Mutations in an antibody Fv modelled against a bacterial DUF2442 domain-containing protein

Target, the DUF2442 domain-containing protein (residues unprefixed): MIPRVITVKYLDYYKLRLTFEDNKKVEIDLKPYLWGEAFEPLKKIEYFKKVRIDETTGTIMWPNGTDLSPEFLYKQSQ

Starting Fv (heavy chain H: and light chain L:, each numbered sequentially): VH: QVKLVESGGGVVQPGRSLRLSCEASGFTFSGGGTHWVRQAPGKGLEWVAVIYRDEEFKYYADSVKGRFTISRDNSKNTVFMQMDSLRAEDTAVYYCHRVRFDGPYLDSYWGQGTLVTVSS VL: DIQMTQSPSTLSASVGDRVTITCRASQSIDSNLAWYQQKAGKAPKLLIYKASSLESGVPSRFSGSGSETDFTLTISSLQPDDVATYYCQQIKSSPTTFGQGTKVEIK

Predicted structure:
């Protein structure tokens, strides 16, 4: 069972810091993953910064409803 | 089990209206784009419209602008397409296609389609 | 809008043949291309996404290549189960347009 994302913080560039329910912290560069018609708007930094936690899905989401699975995000930890 | 079910197709005369529904079930995400894609008999796939979570993000093919309106009801996981001023060239199977970009992956789901026939 | 030009329109080949289908975009779409297989009376099924990534459960005889404007779907050894119409779709921006399709038949 993958923990929910509970916090998100914009760092710089296309980088975010995430905290999961189990207190795991992940820093991720999302630049490689900004592909496809739903993610192309996120290349504009001001739109990228609008990321929020969505309570229903338990993950990060942008205003157009584009999200990333907790499974993908959790696997990015170093 | 994820599933998309289209409904609302039928036979109508030119100039009339139909409302299509795409009901989603079994999805663990609420977002992503929901597209309508149509296929006239014996023809290829034609993209028609898309709606995202915020209804302000809607786009239409030029062939249907001003006549078709896409909308959604988030509480029921249903996307609608109101088709007004129907023409013979709108005759097609209409597919609901749900798309999610998830890191390096693409999630792509199709319904079985609903047939719209516009004829006198 | 980005126009997708697909060729050939129809392709007839023998079981075991290597077949290729090409798709050209009217402007660069980077690697934002998907390939679909559609069998008669069925909804399309995703084969390839991001130009070259094979969808889970798709046989390894299918592969995709290309970037920017020129893309290819290859079936390394055609099987009877591969009789279908194949479509490319640019997925860089809405309207996410399709190629006109390639009908693949067995001789």
């Amino acid at each position: 069972m993958i923990p929910r994302v509970i916090t998100v913080k914009y760092l710089d560039y296309y980088k975010l810091r995430l905290t999961f329910e189990d207190n795991k912290k992940v820093e991720i560069d999302l630049k490689p993953y900004l592909w496809g018609e739903a993610f192309e708007p996120l290349k504009k930094i001001e739109y990228f910064k609008k990321v929020r936690i969505d309570e229903t899905t338990g993950t990060i989401m942008w205003p157009n409803g584009t999200d990333l699975s907790p499974e993908f995000l959790y696997k990015q930890s170093q | 089990q994820v599933k998309l079910v289209e409904s609302g197709g039928g036979v109508v005369q030119p100039g009339r209206s139909l409302r299509l529904s795409c009901e989603a079930s079994g999805f663990t995400f609420s977002g992503g784009g929901t597209h309508w894609v149509r296929q006239a008999p014996g023809k290829g796939l034609e993209w028609v419209a898309v709606i995202y979570r915020d209804e302000e993000f809607k786009y239409y093919a030029d062939s249907v602008k001003g006549r078709f309106t896409i909308s959604r009801d988030n509480s029921k996981n249903t996307v609608f397409m109101q088709m007004d001023s129907l023409r013979a060239e709108d005759t097609a199977v209409y597919y609901c296609h749900r798309v999610r970009f998830d890191g390096p992956y693409l999630d792509s789901y199709w319904g079985q389609g609903t047939l719209v026939t516009v004829s006198s | 809008d980005i126009q997708m030009t697909q060729s050939p329109s129809t392709l007839s080949a023998s079981v075991g043949d290597r077949v290729t289908i090409t798709c050209r975009a009217s402007q660069s779409i980077d690697s934002n291309l998907a390939w679909y297989q559609q069998k008669a009376g069925k909804a399309p099924k995703l084969l390839i996404y991001k130009a070259s990534s094979l969808e889970s459960g798709v046989p390894s005889r299918f592969s995709g290549s290309g970037s920017e404007t020129d893309f290819t779907l290859t079936i390394s050894s055609l099987q009877p189960d591969d009789v279908a119409t194949y479509y490319c779709q640019q997925i860089k921006s809405s309207p996410t347009t399709f190629g006109q399709g390639t009908k693949v038949e067995i001789k």

All structures and binding effects described here were predicted by computation, not measured.

Trial 1. H:Phe101→Ile in CDR-H3 was paired with L:Lys50→Val in CDR-L2. The phenylalanine had lain along target residues Trp35 to Phe39, and the lysine against Trp35. The result was a large predicted loss. The variant could not be placed reliably, perhaps because the shorter side chains covered Trp35 poorly.

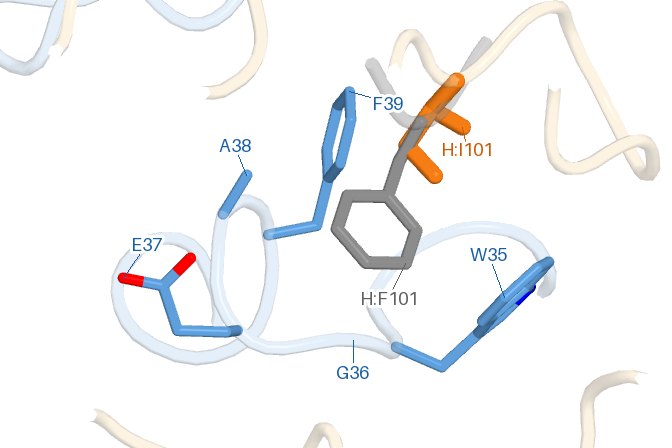
H:Phe101→Ile beside target Trp35 to Phe39, with the old side chain gray, the new one orange and target residues blue. The close-ups each come from a single predicted structure, whose polar contacts are dashed; the discussion ignores those that don't recur across predictions.

Trial 2. L:Asn32→Tyr replaced a CDR-L1 residue that had hydrogen-bonded to the Gly36 backbone. The calculation strongly disfavored it. No dependable binding arrangement emerged, suggesting that a ring was too bulky so near the target's main chain.

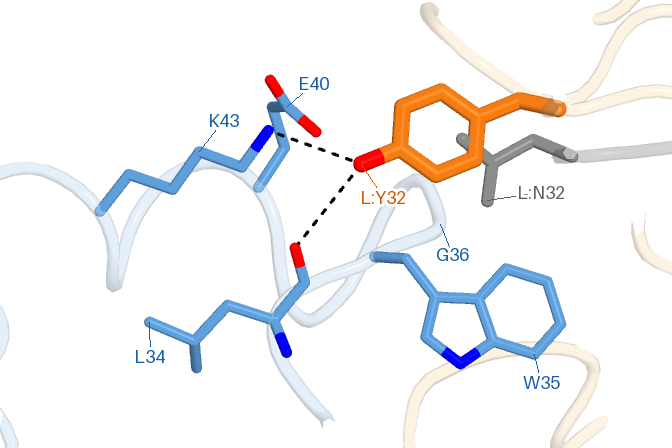
L:Asn32→Tyr near target Trp35, Gly36 and Glu40.

Trial 3. H:Ser30→Tyr altered a CDR-H1 serine that had grazed Thr57, while L:Asn32→Asp changed the partner of Gly36. The pair gave a predicted gain and became the working design. The tyrosine rested against Thr56 and Thr57, and the aspartate kept the backbone hydrogen bond while also touching Trp35. Either added contact could have contributed.

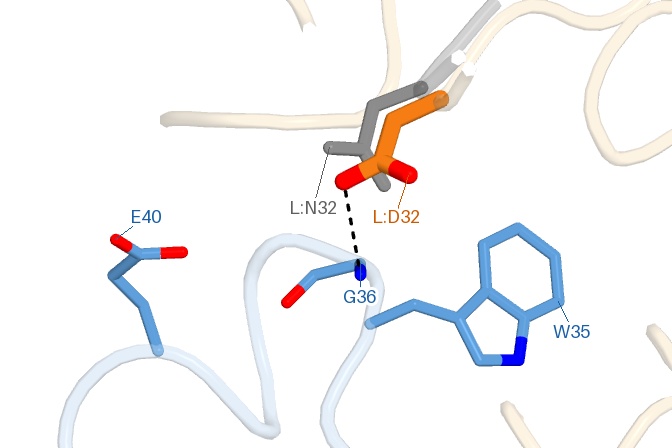
L:Asn32→Asp with target Trp35, Gly36 and Glu40.

Trial 4. H:Phe57→Ala removed a CDR-H2 ring from Asn64, and H:Pro104→Leu replaced a CDR-H3 proline seated against Tyr33 and Phe72. This variant underperformed badly in silico. The alanine made no lasting contact, the leucine reached only Phe72, and H:Phe101 lost Gly36 to Ala38. New contacts with Asn64 and Ser69 apparently could not compensate.

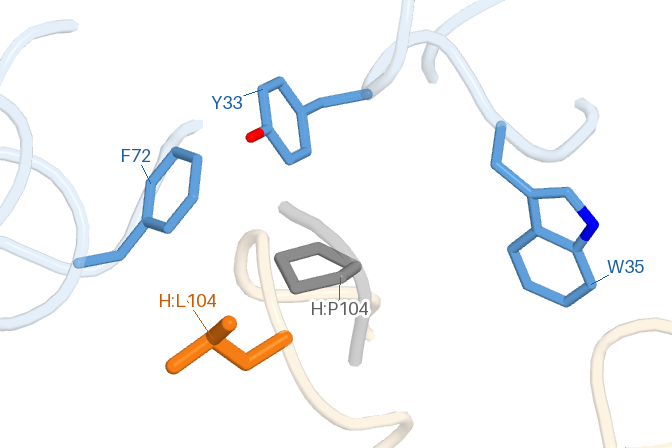
H:Pro104→Leu among target Tyr33, Trp35 and Phe72.

Trial 5. H:Pro104→Asp came with L:Ile91→Arg in CDR-L3, where isoleucine had leaned on Trp35 and formed a backbone hydrogen bond with Glu37. Together they were expected to hurt binding severely. Arginine kept that bond and added a salt bridge to Glu37 but left Trp35, while aspartate disengaged from the target. Charged groups probably substituted poorly for nonpolar contact with aromatic rings.

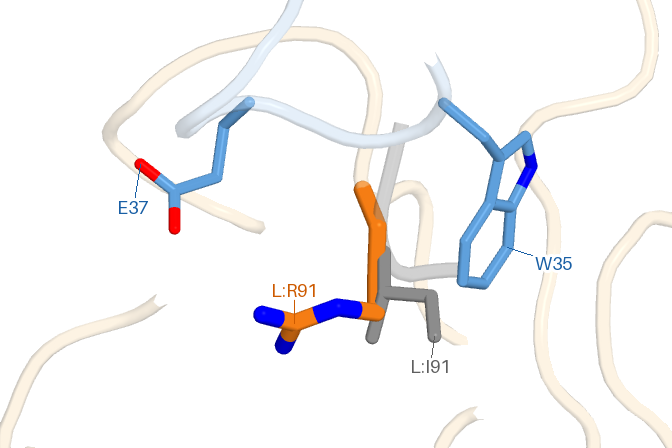
L:Ile91→Arg beside target Trp35 and Glu37.

Trial 6. L:Ser93→Ala removed a CDR-L3 hydroxyl from a residue in marginal contact with Glu37. Predicted binding was essentially unchanged, and the mutation was not kept. Alanine touched Glu37 just as lightly, so the hydroxyl seemed dispensable.

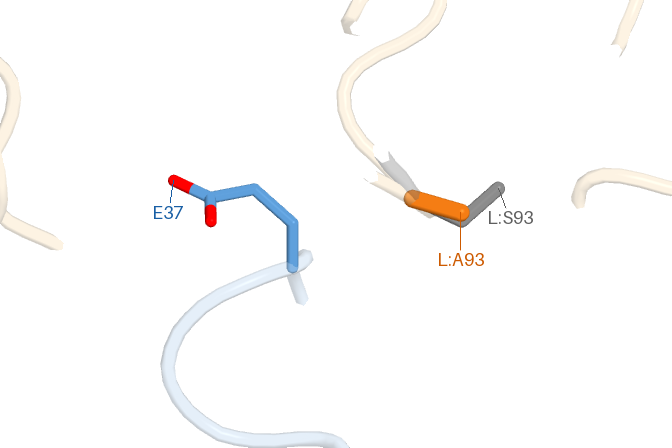
L:Ser93→Ala near target Glu37.

Trial 7. H:Phe101→Trp enlarged the ring lying along Trp35 to Phe39. A large predicted loss followed. Tryptophan retained Trp35, Gly36 and Phe39 but not Glu37 or Ala38. The H:Arg100 salt bridge to Asp67 also disappeared, as did hydrogen bonds from H:Asp102 to the Ser69 backbone and from H:Gly103 to Trp35. The larger ring probably displaced the surrounding loop.

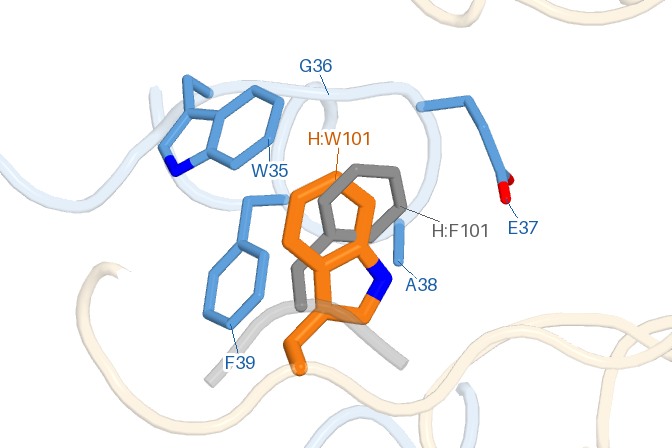
H:Phe101→Trp against target Trp35 to Phe39.

Trial 8. H:Tyr105→Leu changed a CDR-H3 residue that had brushed Trp35, and L:Asp32→Asn restored the original amide where aspartate had met Trp35 and Gly36. The combination was heavily disfavored by the calculation. Neither new residue held Trp35, although asparagine hydrogen-bonded to Gly36 and Glu40. Asp67 traded H:Arg100 for H:Arg53, and H:Asp102 lost the Ser69 backbone. CDR-H3 may have shifted, though neither mutation could be singled out.

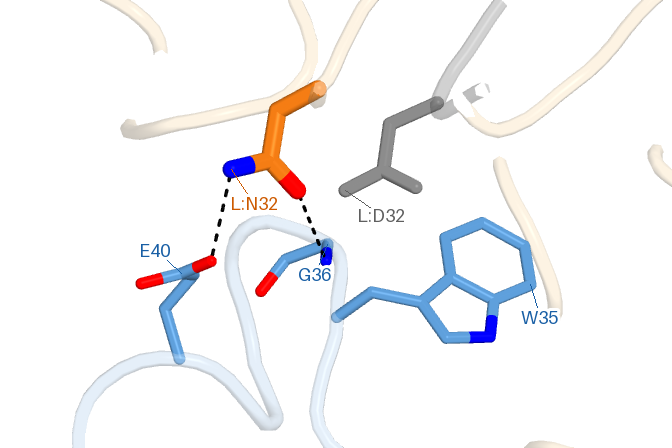
L:Asp32→Asn with target Trp35, Gly36 and Glu40.

Trial 9. L:Asp32→Met put a longer, nonpolar side chain where aspartate had touched Trp35 and bonded to Gly36. It fell far short of the working design in silico. The complex could not be modelled with confidence, plausibly because methionine needed more room and could not replace the hydrogen bond.

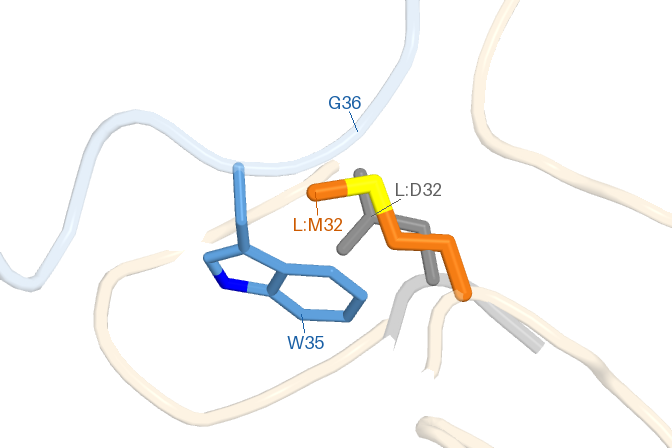
L:Asp32→Met beside target Trp35 and Gly36.

Trial 10. H:Gly31→Leu added a side chain in CDR-H1, where glycine had skimmed Gly65 and Asp67, and L:Asp32→Tyr again replaced the partner of Trp35 and Gly36. The predicted loss was large, and the binding arrangement was uncertain. Tyrosine alone had behaved similarly in trial 2, so it may have sufficed, leaving the leucine's effect unknown.

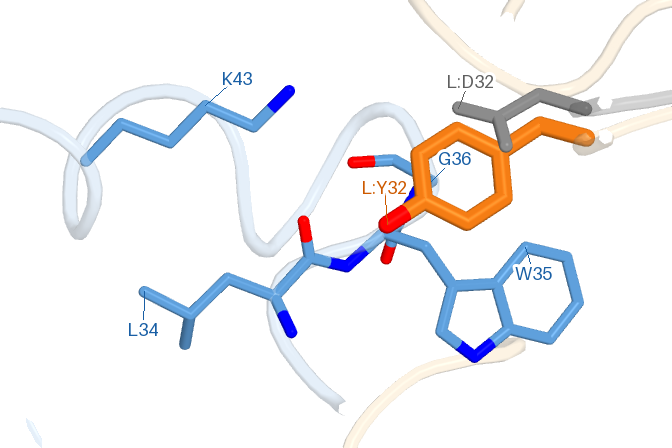
L:Asp32→Tyr, laid onto the earlier design's pose, near target Leu34, Trp35, Gly36 and Lys43.

Trial 11. H:Gly33→Leu changed a CDR-H1 position that had made no sustained contact with the target. The calculation favored it, and it joined the working design. Leucine settled against Glu37, which gained a hydrogen bond from H:His35. H:Tyr52 moved its own bond to the Glu37 backbone and reached Asn64. The leucine probably filled vacant space and helped position Glu37 among its polar partners.

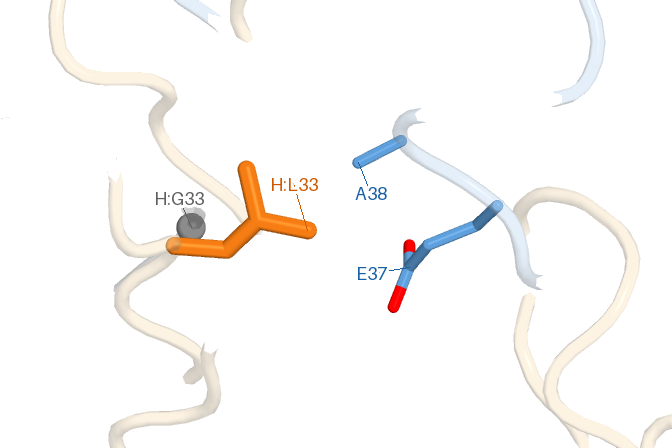
H:Gly33→Leu beside target Glu37 and Ala38.

Trial 12. H:Asp102→Glu lengthened the CDR-H3 acid that had hydrogen-bonded to the side chain and backbone of Ser69. It performed about equally in silico and was not adopted. Glutamate preserved those bonds and reached Phe72, and H:Tyr30 broadened its contacts, while H:Arg100 left Ser69. Either acid seemed able to serve Ser69.

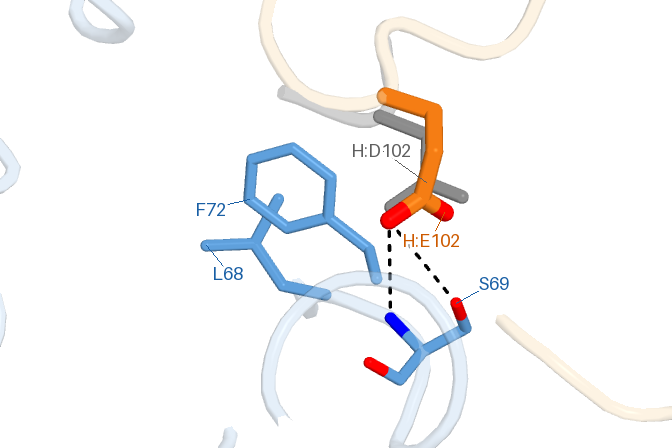
H:Asp102→Glu near target Leu68, Ser69 and Phe72.

Trial 13. H:Gly103→Ser added a side chain to the CDR-H3 residue whose backbone had hydrogen-bonded to Trp35. It was expected to hurt binding greatly. Serine touched Tyr33, but the Trp35 bond vanished, along with the H:Asp102 bonds to Ser69. The loop probably needed glycine's small size or unusual backbone freedom.

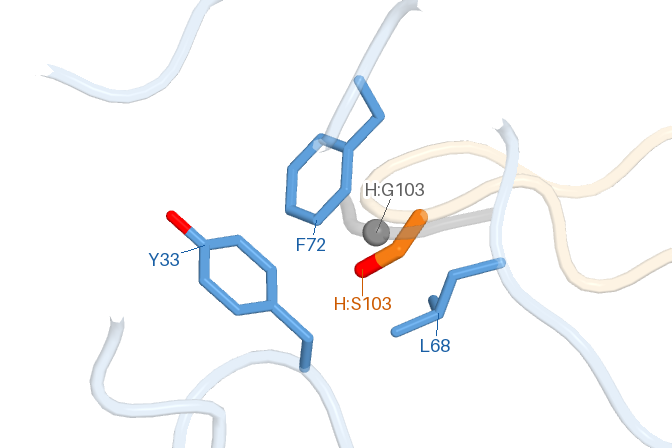
H:Gly103→Ser among target Tyr33, Leu68 and Phe72.

Trial 14. H:Val99→Ala shortened a CDR-H3 residue at the fringe of Glu37, and H:Pro104→Val replaced the proline against Tyr33 and Phe72. The calculation strongly disfavored the pair. Alanine lost Glu37, and although the new valine still met both rings, H:Asp102 no longer bonded to Ser69. Proline's rigidity may have mattered, but every substitution for it had come with another mutation.

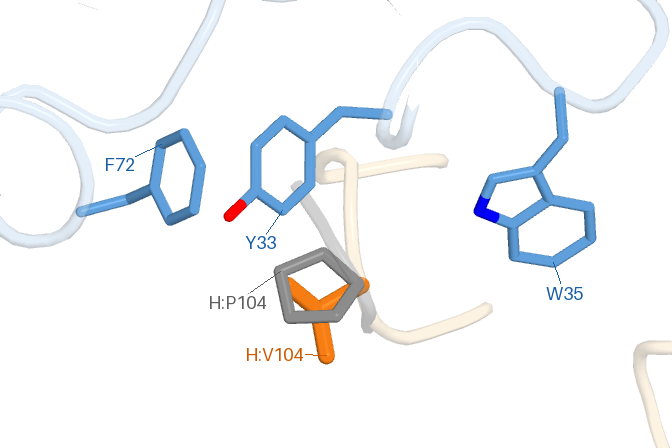
H:Pro104→Val with target Tyr33, Trp35 and Phe72.

Trial 15. H:Asp107→Phe changed a CDR-H3 residue with no regular target contact, and L:Asp30→Glu lengthened a CDR-L1 acid that had formed a salt bridge with Lys43 near the like-charged Glu40. The variant outperformed the working design in silico and replaced it. Phenylalanine stayed off the target, and glutamate kept the same neighbours. Elsewhere, H:Asp54 gained a backbone hydrogen bond with Asn64 and H:Arg100 left Ser69. These contacts did not clearly explain the gain.

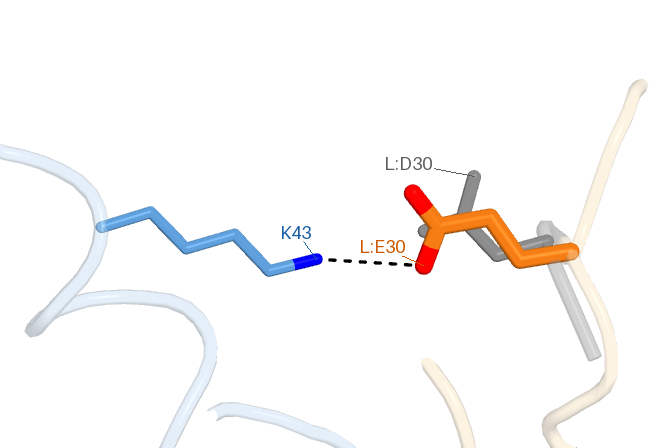
L:Asp30→Glu beside target Lys43.

The best design carried H:Ser30→Tyr, H:Gly33→Leu, H:Asp107→Phe, L:Asp30→Glu and L:Asn32→Asp. It had a confidently modelled interface and a large predicted gain over the start.

Final design: VH: QVKLVESGGGVVQPGRSLRLSCEASGFTFYGGLTHWVRQAPGKGLEWVAVIYRDEEFKYYADSVKGRFTISRDNSKNTVFMQMDSLRAEDTAVYYCHRVRFDGPYLFSYWGQGTLVTVSS VL: DIQMTQSPSTLSASVGDRVTITCRASQSIESDLAWYQQKAGKAPKLLIYKASSLESGVPSRFSGSGSETDFTLTISSLQPDDVATYYCQQIKSSPTTFGQGTKVEIK

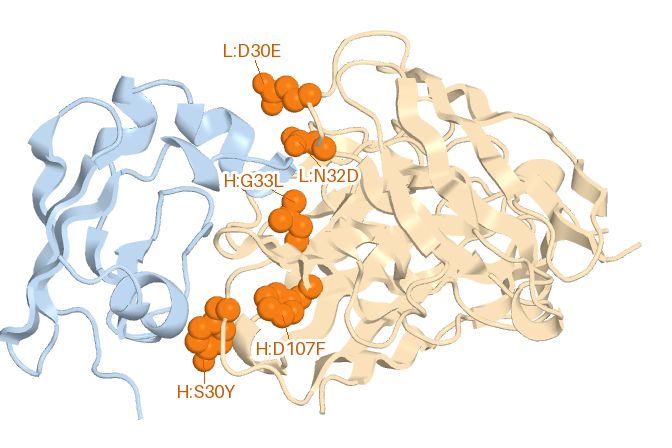
The final complex, with the target pale blue, the binder pale orange and side chains differing from the start as orange spheres.

The predictions favored a close fit around target Trp35 to Phe39. Phenylalanine at H:101 spanned this stretch, while H:Leu106, L:Tyr49, L:Lys50 and L:Ile91 surrounded Trp35. Glycine at H:103 and a short polar residue at L:32 supplied hydrogen bonds to Trp35 and Gly36, and leucine at H:33 was preferred to glycine beside Glu37. Either acid at H:102 suited Ser69, and the best design retained H:Pro104 against Tyr33 and Phe72. Salt bridges from H:Arg53 to Asp54, H:Arg100 to Asp67 and L:Glu30 to Lys43, with aromatic contacts from H:Tyr30 and H:Phe57, completed the interface.

The calculation disfavored tryptophan at H:101, even a small serine at H:103, and long or bulky residues at L:32. Less certainly, it argued against replacing H:Pro104 or trading nonpolar contact with Trp35 for a charge pair. Added bulk was favored where space appeared vacant and the CDR-H3 contacts stayed intact.